Our target is a DUF6076 domain-containing protein from Oscillospiraceae, or possibly one domain of it: MNNAISNNPNYDMPDDSFFNFYFLIHKNRIFTTKIALKVGEITTALLNMKAEDMKKIYDLTVSFARFADNNMAMKNEQTMTEFVDRIIEIEQIAVTLPPYCYVNIDLKKEKQRAEIMKSKAFYGKLYDMTSEEFAEYERYKKLFSGYGIGLYIIACCIAEMSDEYFTRLKKRDESNYAIAWGAFNEYSTLSSELMASVPYYEKARVRETMDVNIGVSGMIDPDDKDKTWVVDTCEFHNAQSVIQYDFFRGMQYGRAPFRCHHCGRFFLATDSYKTFYCNEKSPENPNRTCRQIGAKNKHKEKAENNPIIQTYHKARNKYYQQKFRGSISDADYDKILHYLETMRDKAIRGKSDENGNLITYKTLEQLFEKHTLYKTLNIGGEQ

And here is our starting minibinder, 63 residues long: MSELSRKIKNVGSLIVESKDLEEKKRLFKELMSLFDRAFNGEYIDFTFDELQKIYREGKREIR

Structure prediction before any mutation:
């Protein structure tokens, strides 16, 4: 079901633009013009942006900033045409990327604005620094010169915070995210002792500010038309502030982005359960999720480090080869396999033998030796 | 090369050259403030790959 703001009959916000766009916030949910999201999901989408898209928007905005800086003194039809053409090119891409892809910015109005800015009535006033035309020119110049680098830097900061700090947390909750954020802001190394004993100075010194106007409005509950919520109306003025807001609100609700150890994509961790794998289909095996593959790999790693399990596998392989070559019968191999499994399980459970001695992996090595095992199981009249 | 770009490059180099972790951290905070100036519209001369390298190398130096 589409829970977009535009489908809610109580929605009464101004039209979105690059300079003013709106999200409604109720608890841990974000309602955009196009879709309802959970806090942290906009940040996760940014972190998963294709590298080529980030590079493209960065290069376009740097090129634009260079153009605007080199040509500021020449405010004529030709320079203004290139100024607005570069902005339109950036805008057409930006509306496909987080966070602008979640709102309805009217590119027709932007093209109409571009035509006005190319007119002599507009650019002729740009030599008057007190004019409304100059203020509008400066607003566009500032926003689109800084957009690409701003987006890149906040993505880098959040990714580093996750990869170097959040990944080390023993517990994934608001308090520990705040500690990790404090350590990141002070560029401190986290340790298990630090995470267990949060230093006062780390908690008290962390600050972040963002450019957002917060109002209040009513909104009909999309799941119950007889209920109305009191919601925050958040007016954002740039893309970076949306990401900051979404990320920090996510932390307040115990949600943060983490890199999947299988595919490298970021996923939003939403509970205290500690996982290193996303629940998306693996790019290398579309029949399994990364979480399913990760669970199998962890189980395999655990087995490889356990000497009891290693002793069992060595014996199983040895006697399977003897069955395969015909040195023992299928029936005798089945007896052997059952015995190996039984003794493996006893050793894992810490059971003792008939003499009260603990069954260790060395005990199993002795019991699984060929002549001993054959004697125990009465195998030896057959080949 | 713009004045901001020269400052960014210089601070980036000083982070790598410093032998004192606390000085590296102070310099990295200065680097981030310079990036904030670019975010607010001041022009820089770095390609995406060059900026990415400066940031990542600086971050690596402070752990």
């Amino acid at each position: 079901m589409n829970n977009a703001i535009s489908n809610n009959p109580n929605y009464d916000m101004p039209d979105d633009s690059f300079f003013n766009f709106y999200f409604l916030i109720h608890k841990n949910r974000i309602f955009t013009t196009k879709i309802a999201l959970k806090v942290g999901e906009i940040t996760t989408a940014l972190l998963n942006m294709k590298a080529e898209d980030m590079k493209k928007i960065y290069d376009l905005t740097v090129s634009f900033a260079r153009f605007a800086d080199n040509n500021m003194a020449m405010k004529n039809e030709q320079t203004m045409t290139e100024f607005v053409d570069r902005i339109i090119e950036i805008e057409q891409i930006a509306v496909t990327l987080p966070p602008y892809c979640y709102v309805n910015i009217d590119l027709k109005k932007e093209k109409q604005r571009a035509e006005i800015m190319k007119s002599k009535a507009f650019y002729g006033k740009l030599y008057d620094m007190t004019s409304e035309e100059f203020a509008e020119y400066e607003r566009y110049k500032k926003l689109f010169s800084g957009y690409g680098i701003g987006l890149y830097i906040i993505a880098c900061c959040i990714a580093e915070m996750s990869d170097e700090y959040f990944t080390r947390l023993k517990k994934r909750d608001e308090s520990n995210y705040a500690i990790a954020w404090g350590a990141f802001n002070e560029y401190s190394t986290l340790s298990s002792e630090l995470m267990a004993s949060v230093p006062y100075y780390e908690k008290a010194r962390v600050r972040e500010t963002m450019d957002v106007n917060i109002g209040v409005s009513g909104m009909i509950d999309p799941d119950d038309k007889d209920k109305t919520w009191v919601v925050d109306t958040c007016e954002f003025h740039n893309a970076q502030s949306v990401i900051q807001y979404d990320f920090f609100r996510g932390m307040q609700y115990g949600r943060a982005p983490f890199r999947c150890h299988h595919c490298g994509r970021f996923f939003l961790a939403t509970d205290s359960y500690k996982t290193f794998y996303c629940n998306e289909k693996s790019p290398e095996n579309p029949n399994r999720t990364c979480r399913q593959i990760g669970a199998k790999n962890k189980h395999k790693e655990k087995a490889e480090n356990n000497p009891i399990i290693q002793t069992y596998h060595k014996a199983r392989n040895k006697y399977y080869q003897q069955k395969f070559r015909g040195s023992i019968s299928d029936a005798d191999y089945d007896k052997i396999l059952h015995y190996l499994e039984t003794m493996r399980d006893k050793a894992i459970r810490g059971k003792s033998d008939e003499n009260g001695n603990l069954i260790t992996y060395k005990t199993l090595e002795q019991l699984f030796e060929k002549h001993t095992l054959y004697k125990t199981l009465n195998i030896g009249g057959e080949q | 090369m713009s004045e901001l770009s020269r400052k960014i490059k210089n601070v980036g180099s000083l982070i790598v050259e410093s032998k004192d972790l606390e000085e590296k951290k102070r310099l990295f905070k200065e680097l981030m403030s310079l990036f904030d100036r670019a975010f607010n519209g001041e022009y820089i001369d770095f390609t995406f790959d060059e900026l990415q390298k400066i940031y990542r190398e600086g971050k690596r130096e402070i752990r």

The site on the target is mostly helical. It has aromatic and aliphatic residues, including Tyr58, Ile149, Tyr152 and Ile153, charged ones such as Lys55, Arg66 and Glu160, and a loop carrying Tyr187. Every structure and binding effect I describe is computed rather than measured. Each candidate makes one or more swaps in the best binder so far, which I call the incumbent.

## Candidate 1

We begin at the binder's tail with Arg63Ser. The starting design cannot be placed reliably on the target, so I can't tell you what the arginine touches. The candidate is predicted to bind worse. Its placement is uncertain too, leaving no contacts to explain why.

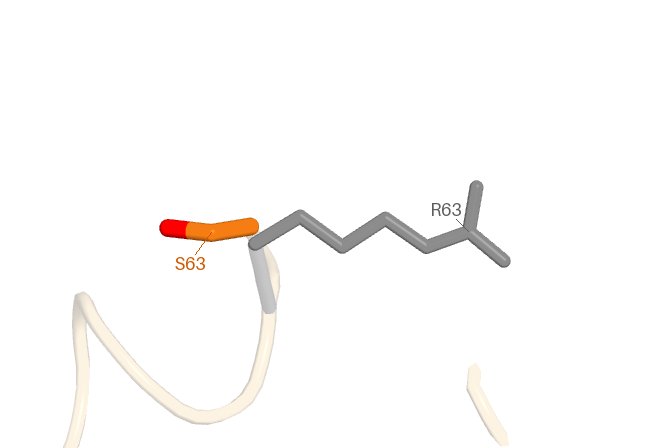
Arg63Ser, with the old binder overlaid on the new pose, the old side chain gray and the new orange; target residues, blue in other close-ups, are too distant to appear. These views use one predicted model apiece and draw its polar contacts as dashes; the description keeps to bonds found in a majority of the models.

## Candidate 2

Next, Lys29Asn removes a positive charge from the binder's second helix, again with no known partner. Predicted binding is worse, and we still have no dependable pose to interpret.

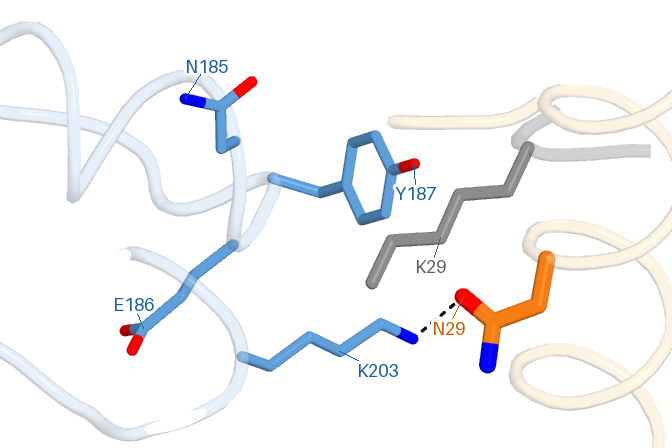
Lys29Asn, with target Asn185, Glu186, Tyr187 and Lys203.

## Candidate 3

Now take two aromatics whose contacts are unknown: Phe35Tyr in the second helix and Tyr43Gln in the following loop. The pair is predicted to bind worse. The binder's position stays unresolved, and we can't separate the swaps.

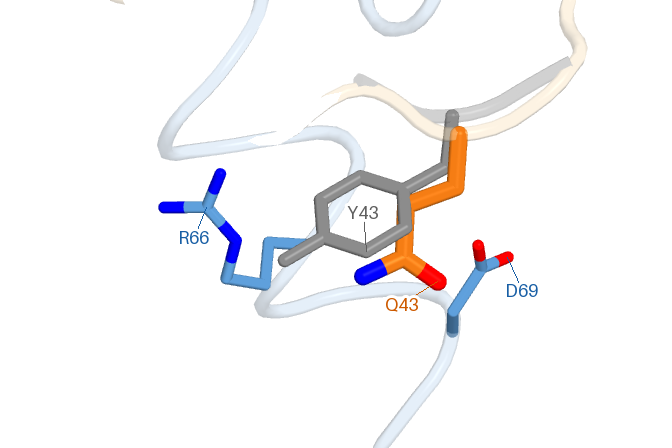
Tyr43Gln near target Arg66 and Asp69, with the old binder overlaid.

## Candidate 4

What about the third helix? Asp49His replaces an acid to which we can assign no partner. This one is also expected to bind worse, with no trustworthy structure to offer a reason.

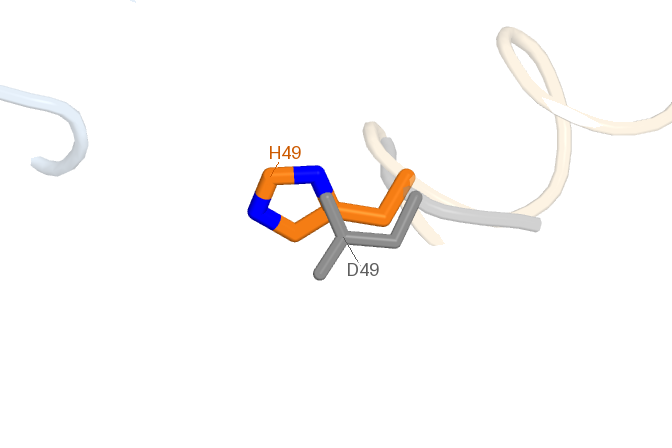
Asp49His in overlay, with no target residue near enough to draw.

## Candidate 5

Thr47Phe puts a large ring in place of a small polar loop residue, its contacts likewise unknown. The prediction is worse binding. The docking remains ambiguous, and the starting design is still our incumbent.

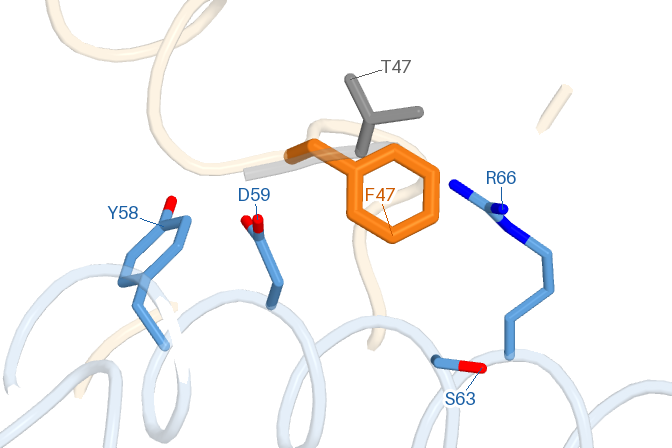
Thr47Phe, with target Tyr58, Asp59, Ser63 and Arg66.

## Candidate 6

Back in the second helix, Phe39Ala trims a ring with no assignable contacts down to a methyl group. This candidate is predicted to bind far better, and becomes the incumbent.

We now have a credible pose, in which Ala39 just brushes target Gly146, Ile149, Gly150 and Gln240. Notice the glycines. Lacking side chains, they let another helix come very close, and phenylalanine probably obstructs that approach.

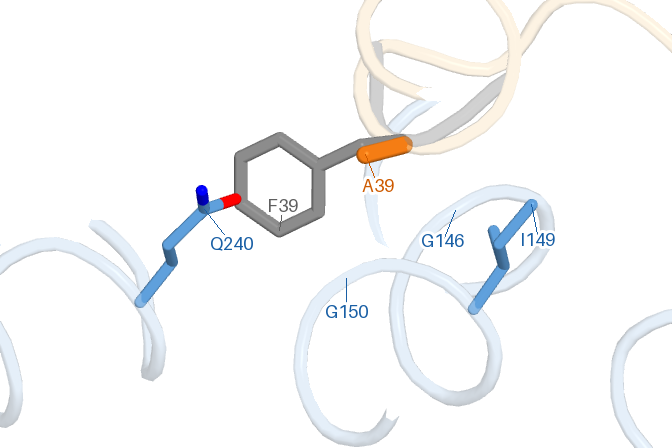
Phe39Ala in overlay, with target Gly146, Ile149, Gly150 and Gln240.

## Candidate 7

Here we combine Asn40Trp and Phe48Leu. Asn40 grazes target Lys142, while Phe48 rests against target Met54, Lys55, Tyr58 and Tyr152 and makes a backbone hydrogen bond to Asp59. Together, the swaps worsen predicted binding.

The pose moves. Trp40 reaches target Gln240, Ser241 and Gln244, but Leu48 lacks the Met54 and Asp59 contacts, and binder Ala38 and Leu51 leave target Ile149. The new packing apparently fails to repay the losses.

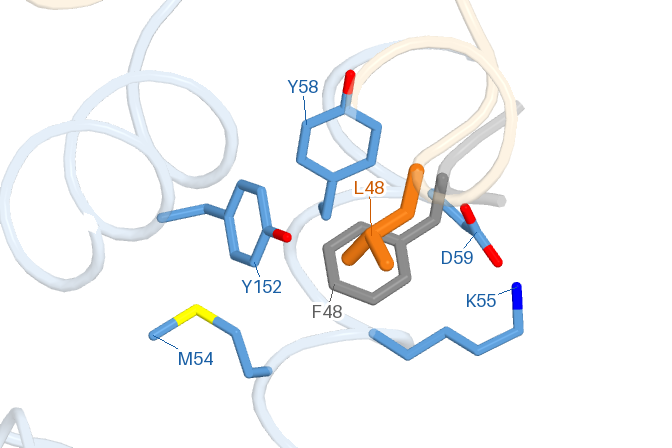
Phe48Leu, with target Met54, Lys55, Tyr58, Asp59 and Tyr152.

## Candidate 8

Phe28Tyr and Phe48Tyr each add a hydroxyl. Phe28 lies against target Tyr187, and Phe48 has the partners we just met. The result is predicted to bind worse.

Both rings keep their packing, but the backbone bond to target Asp59 disappears, as do salt bridges from binder Lys29 and Lys59 to target Glu186 and Glu160. Those polar losses may explain the decline.

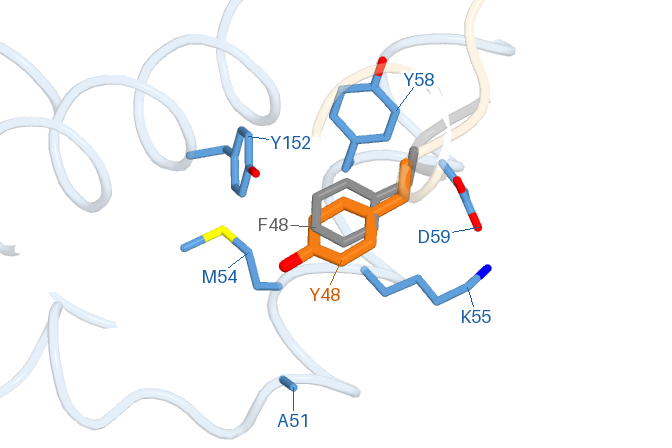
Phe48Tyr among target Met54, Lys55, Tyr58, Asp59 and Tyr152.

## Candidate 9

Now consider Phe28Trp, Asp36Leu, Ala39Ile and Asn40Ser. On the target, Phe28 meets Tyr187, Ala39 the glycine patch, and Asn40, faintly, Lys142; Asp36 has no consistent partner. Predicted binding is far worse.

In a shifted pose, Ile39 presses on target Ile153 and Ile154, Trp28 only skims Glu160, and Leu36 and Ser40 find no stable partners. Binder Lys25 also releases target Tyr187. I suspect bulk at position 39 again, though four swaps prevent a firm verdict.

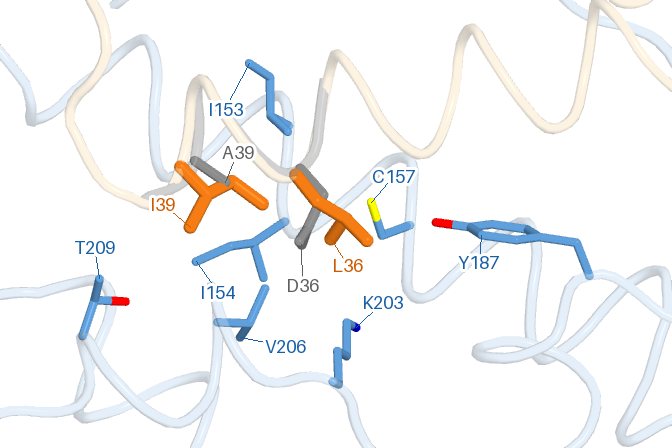
Ala39Ile and Asp36Leu in overlay, with target residues including Ile153, Ile154, Cys157 and Tyr187.

## Candidate 10

This one carries Phe35Tyr, Asp49Glu, Leu51Tyr and Glu61Gly. Phe35 sits on target Ile153, and Leu51 on target Tyr58, Ile149 and Tyr152. Asp49 hardly reaches target Lys55, and Glu61 makes no lasting contact. It is predicted to bind far worse.

The binder relocates, bringing both new tyrosines to target Tyr127, with Glu49 and Gly61 unengaged. Perhaps tyrosine is too large for the space Leu51 fills, but that swap isn't tested alone.

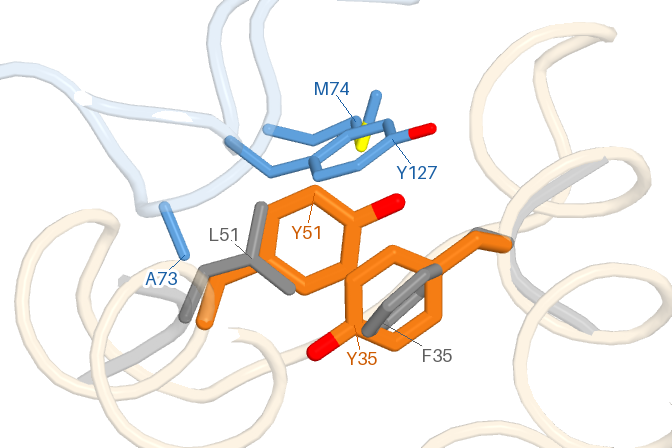
Leu51Tyr and Phe35Tyr in overlay, with target Ala73, Met74 and Tyr127.

## Candidate 11

Phe35Tyr returns, alongside Asn40Gln, Gln52Val and Ile62Ser. The old residues touch target Ile153, Lys142 (lightly), Tyr152 and Tyr187, respectively. We get far worse predicted binding.

The first three positions keep those partners, but Ser62 lets go of target Tyr187, and binder Lys29 loses its salt bridge. Removing a hydrophobic contact could be costly, as could the hydroxyl at position 35.

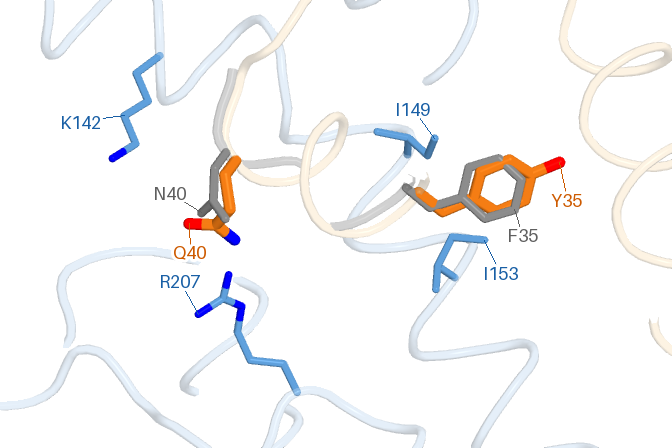
Phe35Tyr and Asn40Gln, with target Lys142, Ile149, Ile153 and Arg207.

## Candidate 12

Take Phe46Leu with Arg56His. Phe46, in the loop, hydrogen-bonds through its backbone to target Tyr58, while Arg56 has no regular partner. This pair is predicted to bind better, so both swaps enter the incumbent.

Leu46 keeps the bond, which needs no ring, and His56 lightly touches target Tyr152 and Cys156. Binder Ile44 and Arg63 gain packing against target Val62 and Glu164. That may help, but salt bridges to target Arg66, Glu160 and Glu186 vanish, so the contacts give no clear explanation.

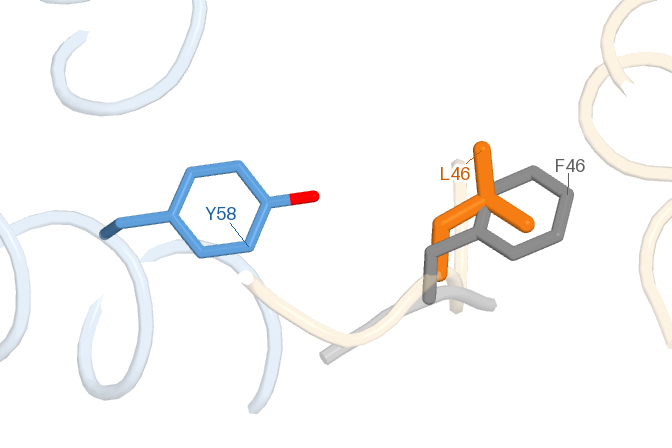
Phe46Leu beside target Tyr58.

## Candidate 13

Lys25Arg and Ala39Arg bring in two arginines. Lys25 lies along target Tyr187 and hydrogen-bonds to its backbone, and Ala39 faces the glycine patch. The candidate is expected to bind far worse.

Arg39 gains a salt bridge to target Glu208 and leans on Ile153 and Gln240, but Arg25 scarcely reaches target Tyr187, and binder Gln52 loses its hydrogen bond to target Tyr152. Crowding at 39 would fit the phenylalanine and isoleucine results, although either swap could be responsible.

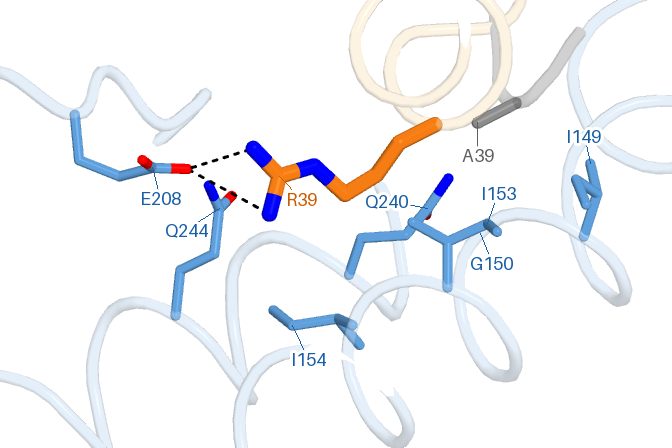
Ala39Arg, with target residues including Gly150, Ile153, Glu208 and Gln240.

## Candidate 14

On its own, Asp49Glu lengthens an acid that currently has no stable target contact. Predicted binding is about the same, and the incumbent stays.

Glu49 does form a salt bridge with target Lys55. Why no benefit? Pairing charges costs hydration and flexibility, which may cancel the attraction.

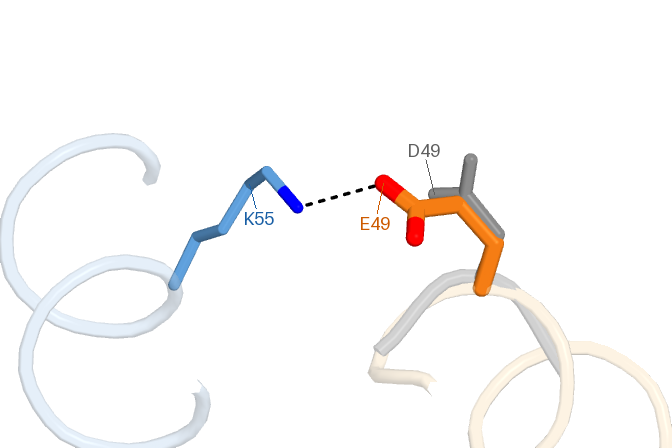
Asp49Glu beside target Lys55.

## Candidate 15

Now we have Ile44Tyr, Leu51Val, Gln52Glu and Lys59Asn. Ile44 touches target Val62, and Leu51 nestles among target Tyr58, Ile149 and Tyr152. Gln52 packs and hydrogen-bonds with that same Tyr152, and Lys59 rests against target Glu160. The combination is predicted to bind better, and all four swaps carry forward.

Tyr44 spans target Tyr58, Val62 and Ile149 and hydrogen-bonds to the backbone of Ser145. Val51 keeps leucine's partners, Glu52 retains only the packing, and Asn59 hydrogen-bonds to target Glu160. Binder Phe35 and Tyr55 also gain contact with target Ile149 and Ile153, respectively. Tyrosine's ring and polar tip seem well suited to position 44, but the credit belongs to the group.

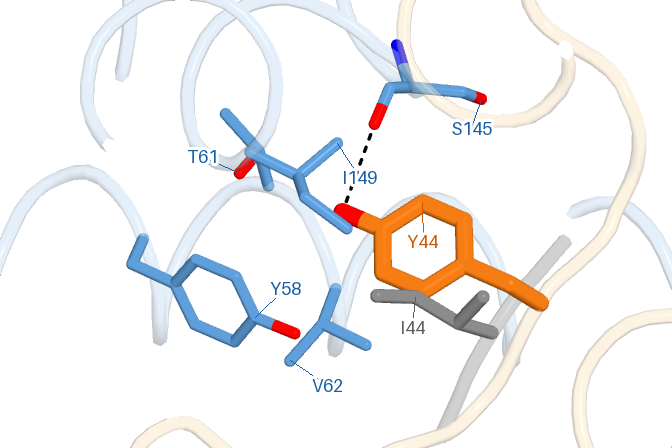
Ile44Tyr, with target Tyr58, Thr61, Val62, Ser145 and Ile149.

## Candidate 16

Glu52Ala shortens a side chain lying against target Tyr152. Predicted binding is essentially unchanged, so we keep the incumbent. Alanine still reaches that ring, suggesting that the carboxylate contributes little.

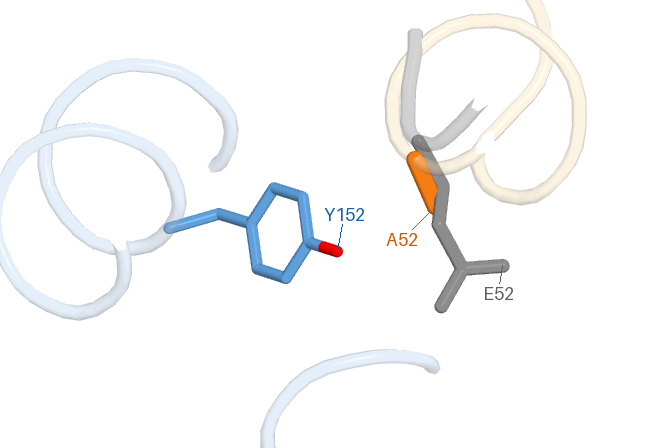
Glu52Ala beside target Tyr152.

## What the target asks for

Our best design is candidate 15, predicted to bind far better than the start, with a confidently modelled interface. It carries Phe39Ala, Ile44Tyr, Phe46Leu, Leu51Val, Gln52Glu, Arg56His and Lys59Asn.

Here is its sequence: MSELSRKIKNVGSLIVESKDLEEKKRLFKELMSLFDRAANGEYYDLTFDEVEKIYHEGNREIR

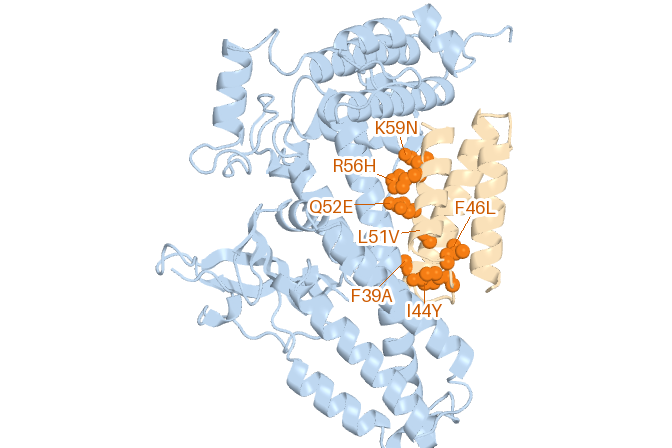
The whole final complex, with the target pale blue, the binder pale orange and side chains that differ from the start as orange spheres.

So what do the predictions favor? Most clearly, a small side chain at binder position 39, opposite the target's glycines. They also favor hydrophobic packing from binder Phe35, Tyr44, Phe48, Val51 and Tyr55 across target Tyr58, Ile149, Tyr152 and Ile153, while binder Lys25, Phe28 and Ile62 hold target Tyr187. Hydrogen bonds complete the modelled fit, linking the binder's loop to target Tyr58, Arg66 and Ser145, and its His56 and Asn59 to target Tyr152 and Glu160.

In the binder, the predictions argue against bulk at 39 and, more tentatively because the swaps come in groups, against tyrosine at 35 or 51, serine at 62, or replacing Phe28 or Phe48. Positions 49 and 52 tolerate the single swaps tried in well-placed designs. And an extra salt bridge need not improve predicted binding, so avoid trading close packing for one.